Q: HicA is a bacterial toxin, and the face a nanobody is asked to hold here is a patchwork: acidic side chains beside basic ones, exposed aromatic rings, and a loop carrying a proline. What does such a mixture demand of a binder? These are the two chains, each numbered straight along its sequence.
Target, the HicA toxin from an Alphaproteobacterium: MPKRPKTKDIIKRLKSEGYVQKATEGSHKHFVHPDFPGKITVVVSKAEQSIGVLREIYRQAKWKWPPE
Binder, the starting nanobody: QVQLQESGGGLVQAGGSLRVSCAASGRTSRLFFMAWFRQAPGKEREFLAAMNRHGRTLYGDSVRGRFTISRDYAKNSVDLQLDGLRPEDTAVYYCAASERAFGARRLEVYDYWGQGTQVTVSS

A: It demands several chemistries at once. The target's F36 and W63 offer greasy, aromatic surface, P34 offers a rigid nonpolar one, and E17 and D35 are acidic, with K62 close by. In the starting model, the binder's F32 (CDR1) lies against E17 and F33 (CDR1) against F36. In CDR2, H54 hydrogen-bonds to E17 and also touches K62 and W63, R56 bonds to Y19 and lies along F36 and K62, and L58 covers D35 and F36. In CDR3, the backbones of A101, G103 and A104 bond to the target's H33 and D35. Everything here, shapes and binding verdicts alike, is computed by structure prediction; none of it is measured.

Q: The first design makes three replacements: R53->I in CDR2, plus S98->T and D111->Q in CDR3. None of the old residues holds a steady contact with the target. Does the trio reduce the binder's affinity?

A: No, predicted affinity plainly increases, and this design becomes the incumbent. The new side chains don't touch the target steadily either, so the contacts leave the gain unexplained, and nothing shows which replacement matters.

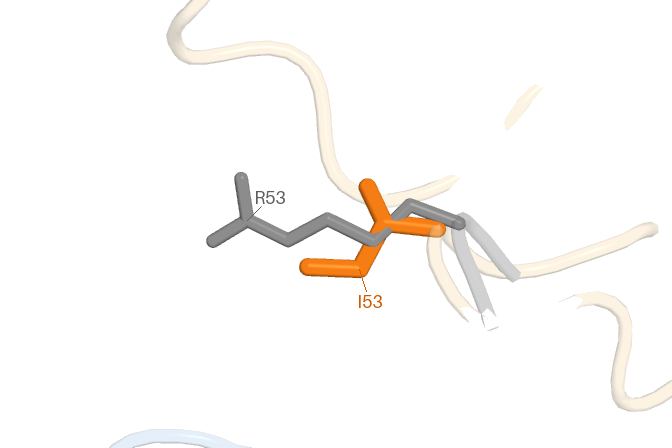
Close-up of R53->I, old side chain gray and new one orange, with no target residue near enough to be drawn. In every panel, a dashed line is a polar contact in that particular model; the text counts only contacts that most of the models share.

Q: L58, in CDR2, rests on the target's D35 and F36. What happens to binding in the L58->M variant?

A: It likely goes down, and the incumbent stays. M58 still reaches both D35 and F36, so the listed contacts don't account for the loss. Both side chains are nonpolar; methionine's is the more flexible, which may cost something.

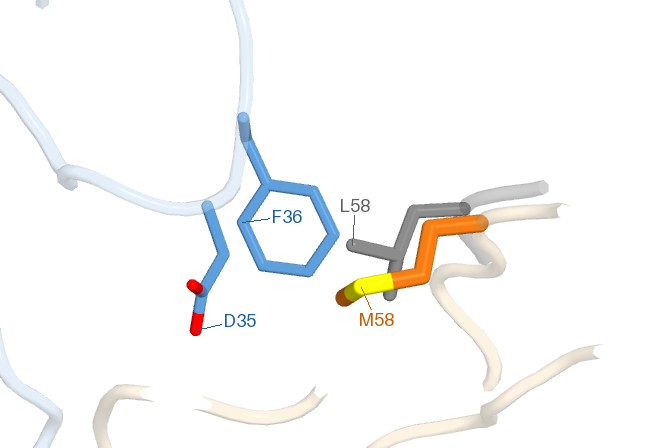
Close-up of L58->M beside the target's D35 and F36.

Q: N52, also in CDR2, makes only a light contact with the target's F36. Rate N52->K as positive, negative, or null for affinity.

A: Negative, most likely, and by a large margin, so the incumbent is unchanged. The model no longer places the binder reliably, which leaves no new contacts to read. Perhaps a longer, positively charged side chain fits poorly at this spot.

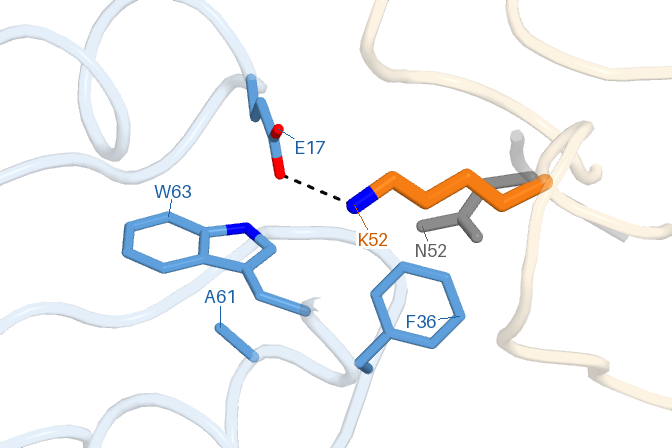
Close-up of N52->K with the target's E17, F36, A61 and W63.

Q: F102, in CDR3, sits against the target's P34. Up, down, or flat: binding after F102->A?

A: Up, by the prediction, and plainly so; A102 joins the incumbent. The much smaller alanine still touches P34. A likely reading is that a bulky ring isn't needed at this position and a compact side chain is easier to accommodate.

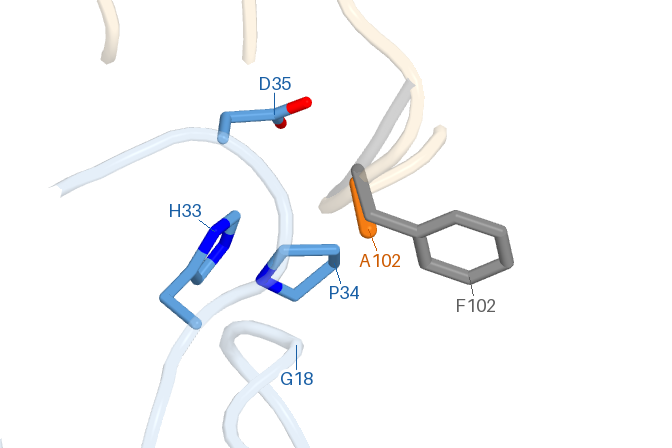
Close-up of F102->A with the target's G18, H33, P34 and D35.

Q: R100, in CDR3, has no steady contact with the target. Is R100->K expected to increase the affinity of the binder?

A: No; no real change is expected, and the incumbent keeps R100. K100 makes no steady contact either. One positive charge replaces another away from the interface, which fits a flat result.

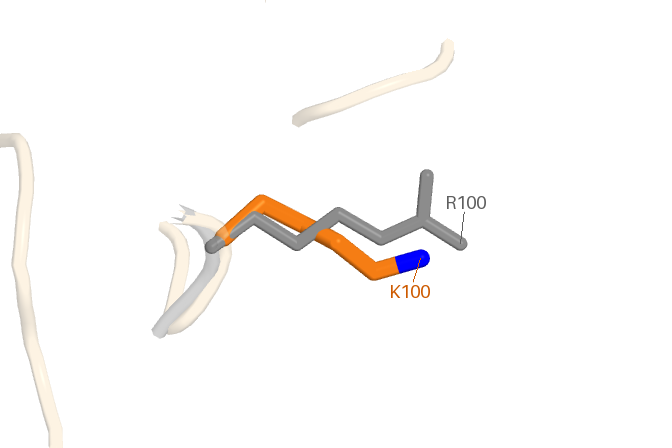
Close-up of R100->K, with no target residue near enough to be drawn.

Q: Now a triple: F33->W in CDR1, L58->F in CDR2 and A102->S in CDR3. F33 lies against the target's F36, L58 covers D35 and F36, and A102 touches P34. Does this variant outperform the incumbent at binding?

A: No, it is predicted to underperform badly, and the incumbent stands. The binder's placement becomes unreliable, so no new contacts can be trusted. Two of the replacements enlarge side chains already in contact, and crowding is possible, but the blame can't be divided among the three.

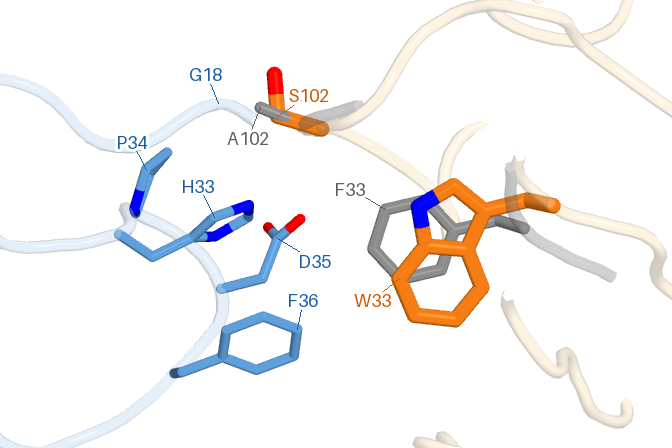
Close-up of F33->W and A102->S with the target's G18, H33, P34, D35 and F36.

Q: Another triple: L58->F, A102->G and G103->Q. L58 covers the target's D35 and F36, A102 touches P34, and G103 bonds to D35 through its backbone. Does this combination reduce affinity?

A: Yes, predicted affinity drops sharply, and the incumbent remains. Again there is no dependable placement to interpret. Swapping glycine in at one CDR3 position and out at the next may change how the loop flexes, but with L58->F present as well, no single cause emerges.

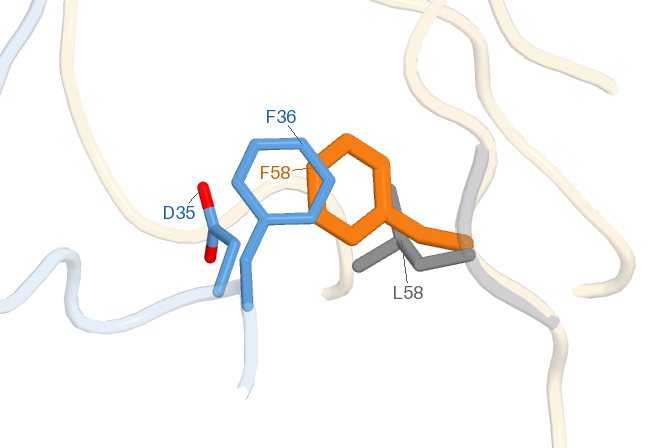
Close-up of L58->F, the variant laid onto the earlier design's pose, with the target's D35 and F36.

Q: Take F33 alone, the CDR1 ring that rests on the target's F36. What happens to binding in the F33->V variant?

A: It likely goes down, and F33 stays in the incumbent. V33 has no steady contact with the target. Valine is smaller and lacks an aromatic ring, so the lost cover over F36 is the probable reason.

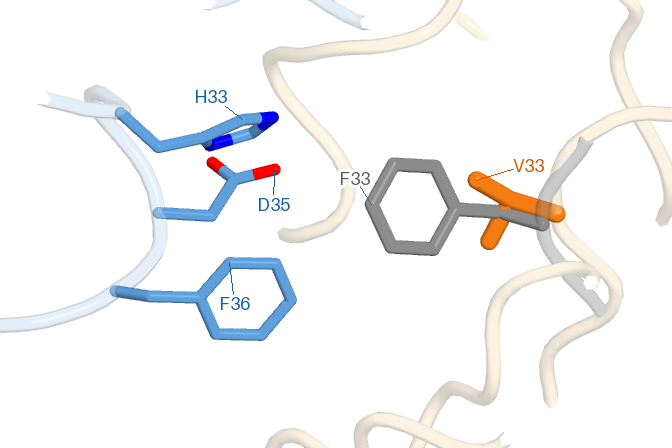
Close-up of F33->V with the target's H33, D35 and F36.

Q: Consider N52->Y+R56->L+A104->H. N52 grazes the target's F36. R56 bonds to Y19 and to the backbone of Q60, and lies along F36 and K62. A104 bonds to D35 through its own backbone. Rate the set as positive, negative, or null for affinity.

A: Negative, most likely, and strongly so; the incumbent holds. There are gains: Y52 rests on F36 and bonds to the backbone of E17, while H104 keeps its backbone bond and adds side-chain contact with D35, including a hydrogen bond. But L56 retains only F36, and L58 loses its touch on D35. Leucine can't replace arginine's hydrogen bonds or charge, a plausible cost, though the three effects aren't separated.

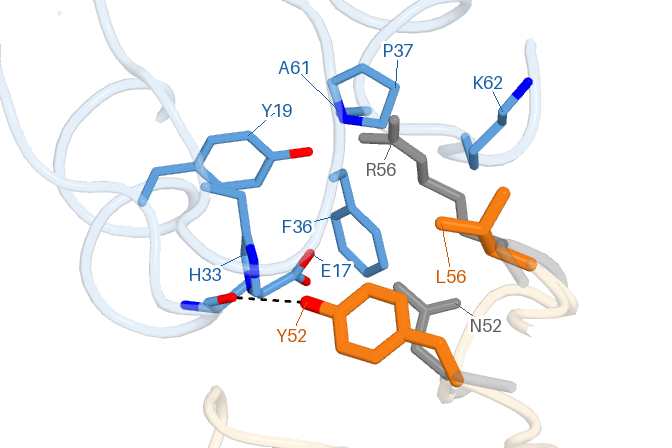
Close-up of N52->Y and R56->L with the target's E17, Y19, H33, F36, P37, A61 and K62.

Q: The next design is F33->Y+L58->A+A102->F. F33 touches the target's F36, L58 covers D35 and F36, and A102 touches P34. Up, down, or flat: binding after all three?

A: Down, and far down, in the prediction; nothing carries forward. Y33 keeps F36 and gains a hydrogen bond to D35, R56 reaches A61, and A104 leans on D35. Against that, A58 only grazes D35 and F36, and F102 makes slight contacts with H33, P34 and D35. Shrinking L58 probably gives up useful nonpolar cover, but its share of the loss is unknown.

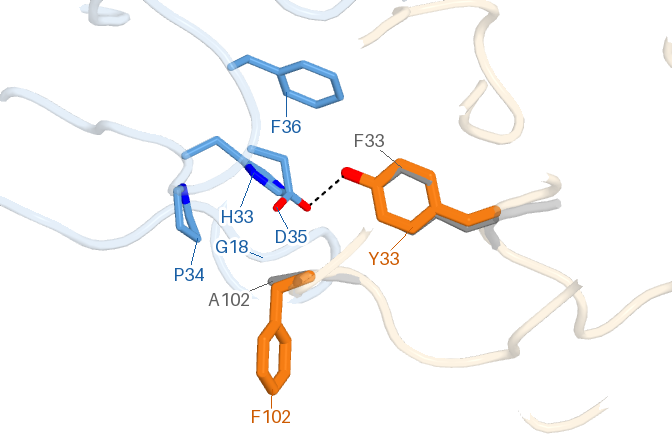
Close-up of F33->Y and A102->F with the target's G18, H33, P34, D35 and F36.

Q: F33->Y returns, joined by A102->Y and G103->R. The old residues touch the target's F36, touch P34, and bond to D35 through the backbone, in that order. Is this expected to increase the affinity of the binder?

A: No; a large decrease is expected, and the incumbent is untouched. Yet Y33 still meets F36 and bonds to D35, Y102 meets P34, and R103 keeps the backbone bond. The contacts look intact or better, so they don't explain the fall, and the replacements can't be told apart.

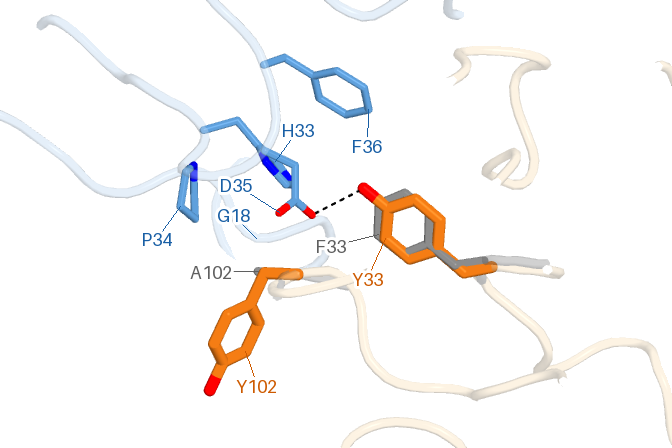
Close-up of F33->Y and A102->Y with the target's G18, H33, P34, D35 and F36.

Q: Here F33->W is paired with H54->N in CDR2. F33 rests on the target's F36; H54 bonds to E17 and lies against E17, K62 and W63. Does the pair outperform the incumbent at binding?

A: No, it is predicted to underperform, and the incumbent stays. W33 still covers F36. N54 keeps the hydrogen bond to E17 but loses its contact with K62 and W63, perhaps because asparagine is smaller and has no ring. That may well contribute, though F33->W could share the cost.

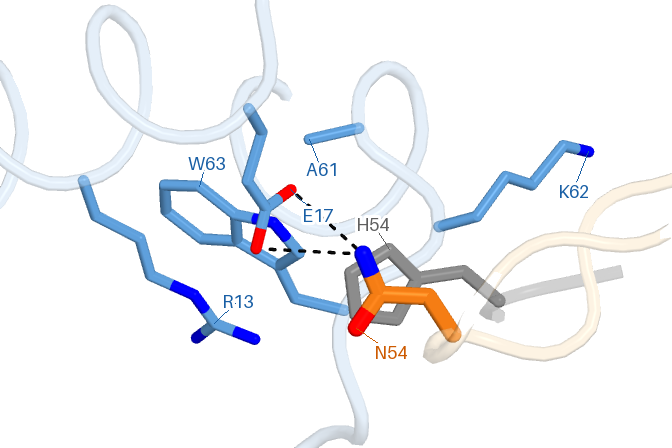
Close-up of H54->N with the target's R13, E17, A61, K62 and W63.

Q: L58->F is tried with R105->Y in CDR3. L58 covers the target's D35 and F36; R105 only brushes D35. Does this reduce affinity?

A: Yes, predicted affinity falls a long way, and the incumbent is kept. The binder has no reliable placement, so the new contacts are unknown. Phenylalanine is bulkier than leucine and may not fit at 58, but R105->Y also changes size and removes a positive charge.

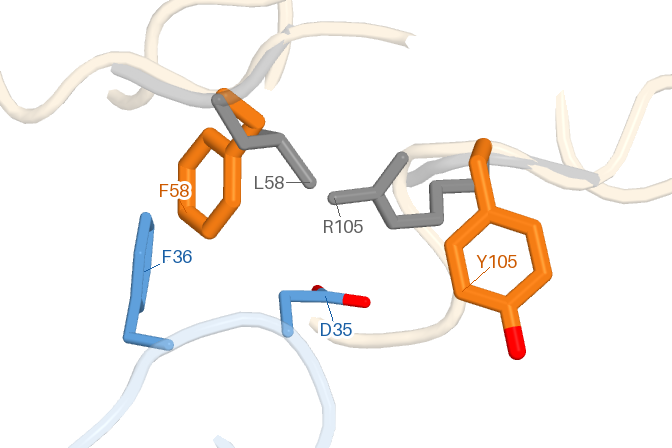
Close-up of L58->F and R105->Y, the variant laid onto the earlier design's pose, with the target's D35 and F36.

Q: G103->L comes with R105->K. G103 bonds to the target's D35 through its backbone, and R105 brushes D35. What happens to binding?

A: It likely stays put, and the incumbent is not replaced. L103 keeps the backbone bond and adds a nonpolar contact with P34, while K105 loses the light touch on D35. The gain and the loss may offset each other, or neither may count for much.

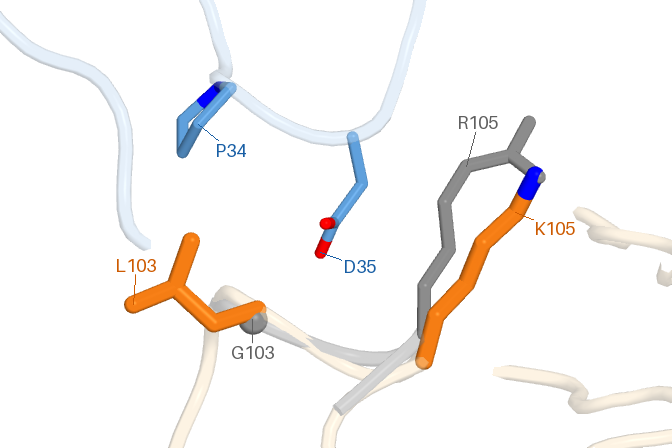
Close-up of G103->L and R105->K with the target's P34 and D35.

Q: F32->N in CDR1 is combined with R105->Q. F32 lies against the target's E17, and R105 brushes D35. Rate the pair as positive, negative, or null for affinity.

A: Negative, most likely, and the incumbent stands. Neither N32 nor Q105 makes a steady contact. N52 now rests on F36, but L58 loses D35. Swapping a large ring for a small polar side chain at 32 probably sacrifices contact surface, though R105->Q isn't ruled out as a contributor.

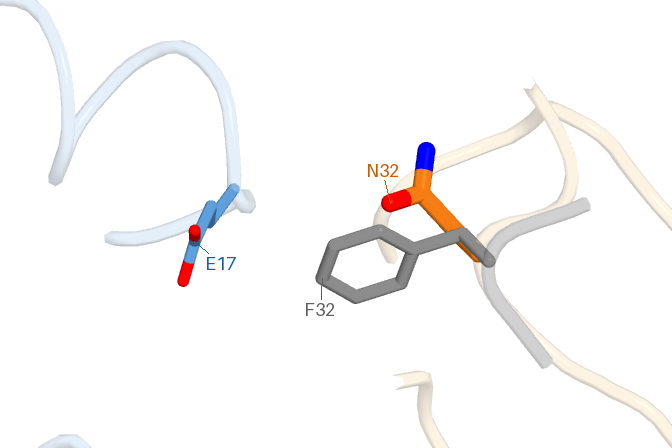
Close-up of F32->N with the target's E17.

Q: Then F33->S+R56->K+L58->Q. F33 touches the target's F36, L58 covers D35 and F36, and R56 bonds to Y19 and the backbone of Q60 while lying along F36 and K62. Up, down, or flat?

A: Down, the prediction says, by a wide margin, with the incumbent unchanged. No trustworthy placement survives. Two nonpolar side chains become polar beside F36, a likely handicap, but R56->K changes too and can't be excused.

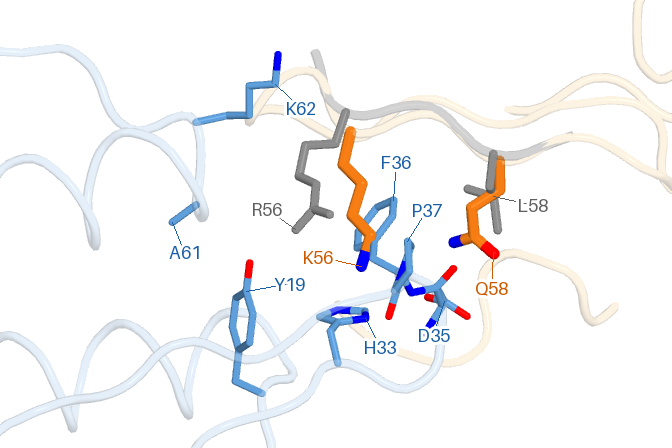
Close-up of R56->K and L58->Q, the variant laid onto the earlier design's pose, with the target's Y19, H33, D35, F36, P37, A61 and K62.

Q: Next is N52->D+G103->Y. N52 lightly touches the target's F36, and G103 bonds to D35 through its backbone. Is the pair expected to increase the affinity of the binder?

A: Yes, a plain increase is expected, and both replacements enter the incumbent. D52 now rests on F36, and Y103 adds contact with P34 while keeping its backbone bond to D35. R56 gives up its bond to the backbone of Q60. Tyrosine's ring against the proline is a reasonable source of the gain, but D52 may contribute as well.

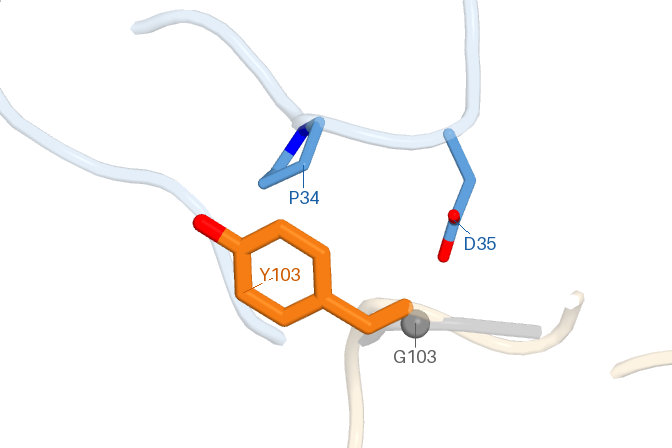
Close-up of G103->Y with the target's P34 and D35.

Q: Last, F33->W with T57->I in CDR2. F33 rests on the target's F36, and T57 barely reaches the same residue. Does this variant outperform the incumbent at binding?

A: No, it is predicted to underperform, so the incumbent stands. W33 still covers F36 and I57 still only grazes it. The contacts don't explain the loss; tryptophan's extra bulk is one candidate, but T57->I is another.

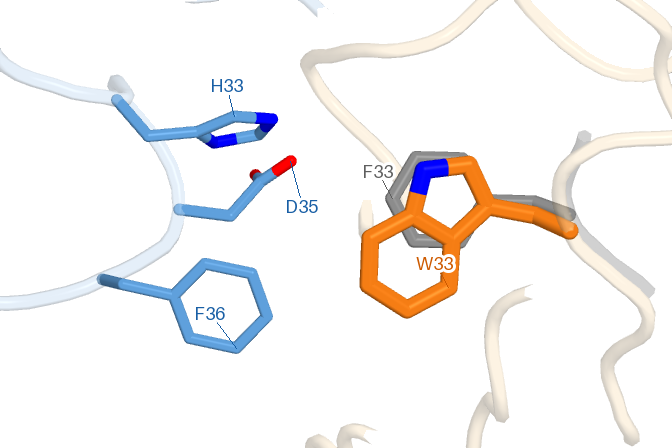
Close-up of F33->W with the target's H33, D35 and F36.

Q: Which design is best overall, and how does it differ from the start?

A: It is the incumbent set by N52->D+G103->Y, which also carries R53->I, S98->T, D111->Q and F102->A. It is predicted to bind far better than the starting nanobody, with a confidently modelled interface.
Best design: QVQLQESGGGLVQAGGSLRVSCAASGRTSRLFFMAWFRQAPGKEREFLAAMDIHGRTLYGDSVRGRFTISRDYAKNSVDLQLDGLRPEDTAVYYCAATERAAYARRLEVYQYWGQGTQVTVSS

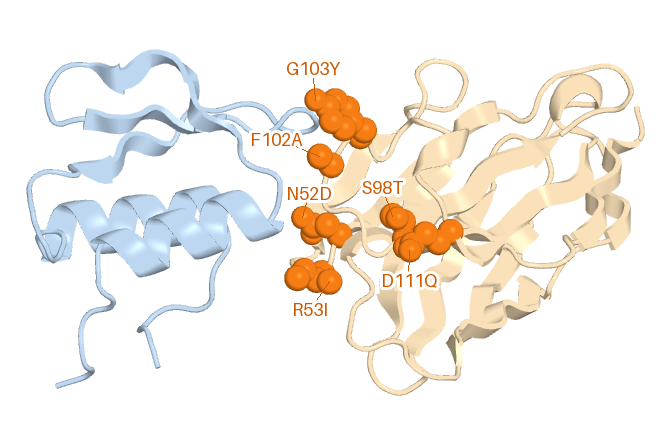
The whole final complex, target pale blue and binder pale orange, with the side chains that differ from the start as orange spheres.

Q: What, then, does this target want from a binder?

A: The predictions favor nonpolar cover over the target's F36, flanked by polar contacts. At F33, keep phenylalanine: valine alone loses the contact and ranks worse, while tryptophan, tyrosine and serine appear only in losing combinations. At L58, keep leucine: even methionine alone ranks worse, and the phenylalanine, alanine and glutamine versions all fall far behind, though always in company.

Around that core, R56 suits a long, positively charged side chain that can hydrogen-bond to Y19 and lie along F36 and K62. H54 suits a ring that can also bond to E17, and F32 a large aromatic against E17. The replacements tried at these three positions all lose, but none is tested alone.

In CDR3, the backbone bonds of A101, position 103 and A104 to H33 and D35 persist in the best design. Small alanine beside P34 is favored at 102, where it beats phenylalanine directly. Position 103 can carry a side chain toward P34: tyrosine is in the winning pair and leucine in a neutral one, but glutamine and arginine are in losing sets. At 52, avoid lysine; aspartate is in the winning pair, with its own share unsettled.

Two cautions remain. An added contact doesn't guarantee a better prediction, as the F33->Y designs show with their extra bond to D35. And some gains, like that of the first trio, come from positions that never touch the target, so the contacts alone don't tell the whole story.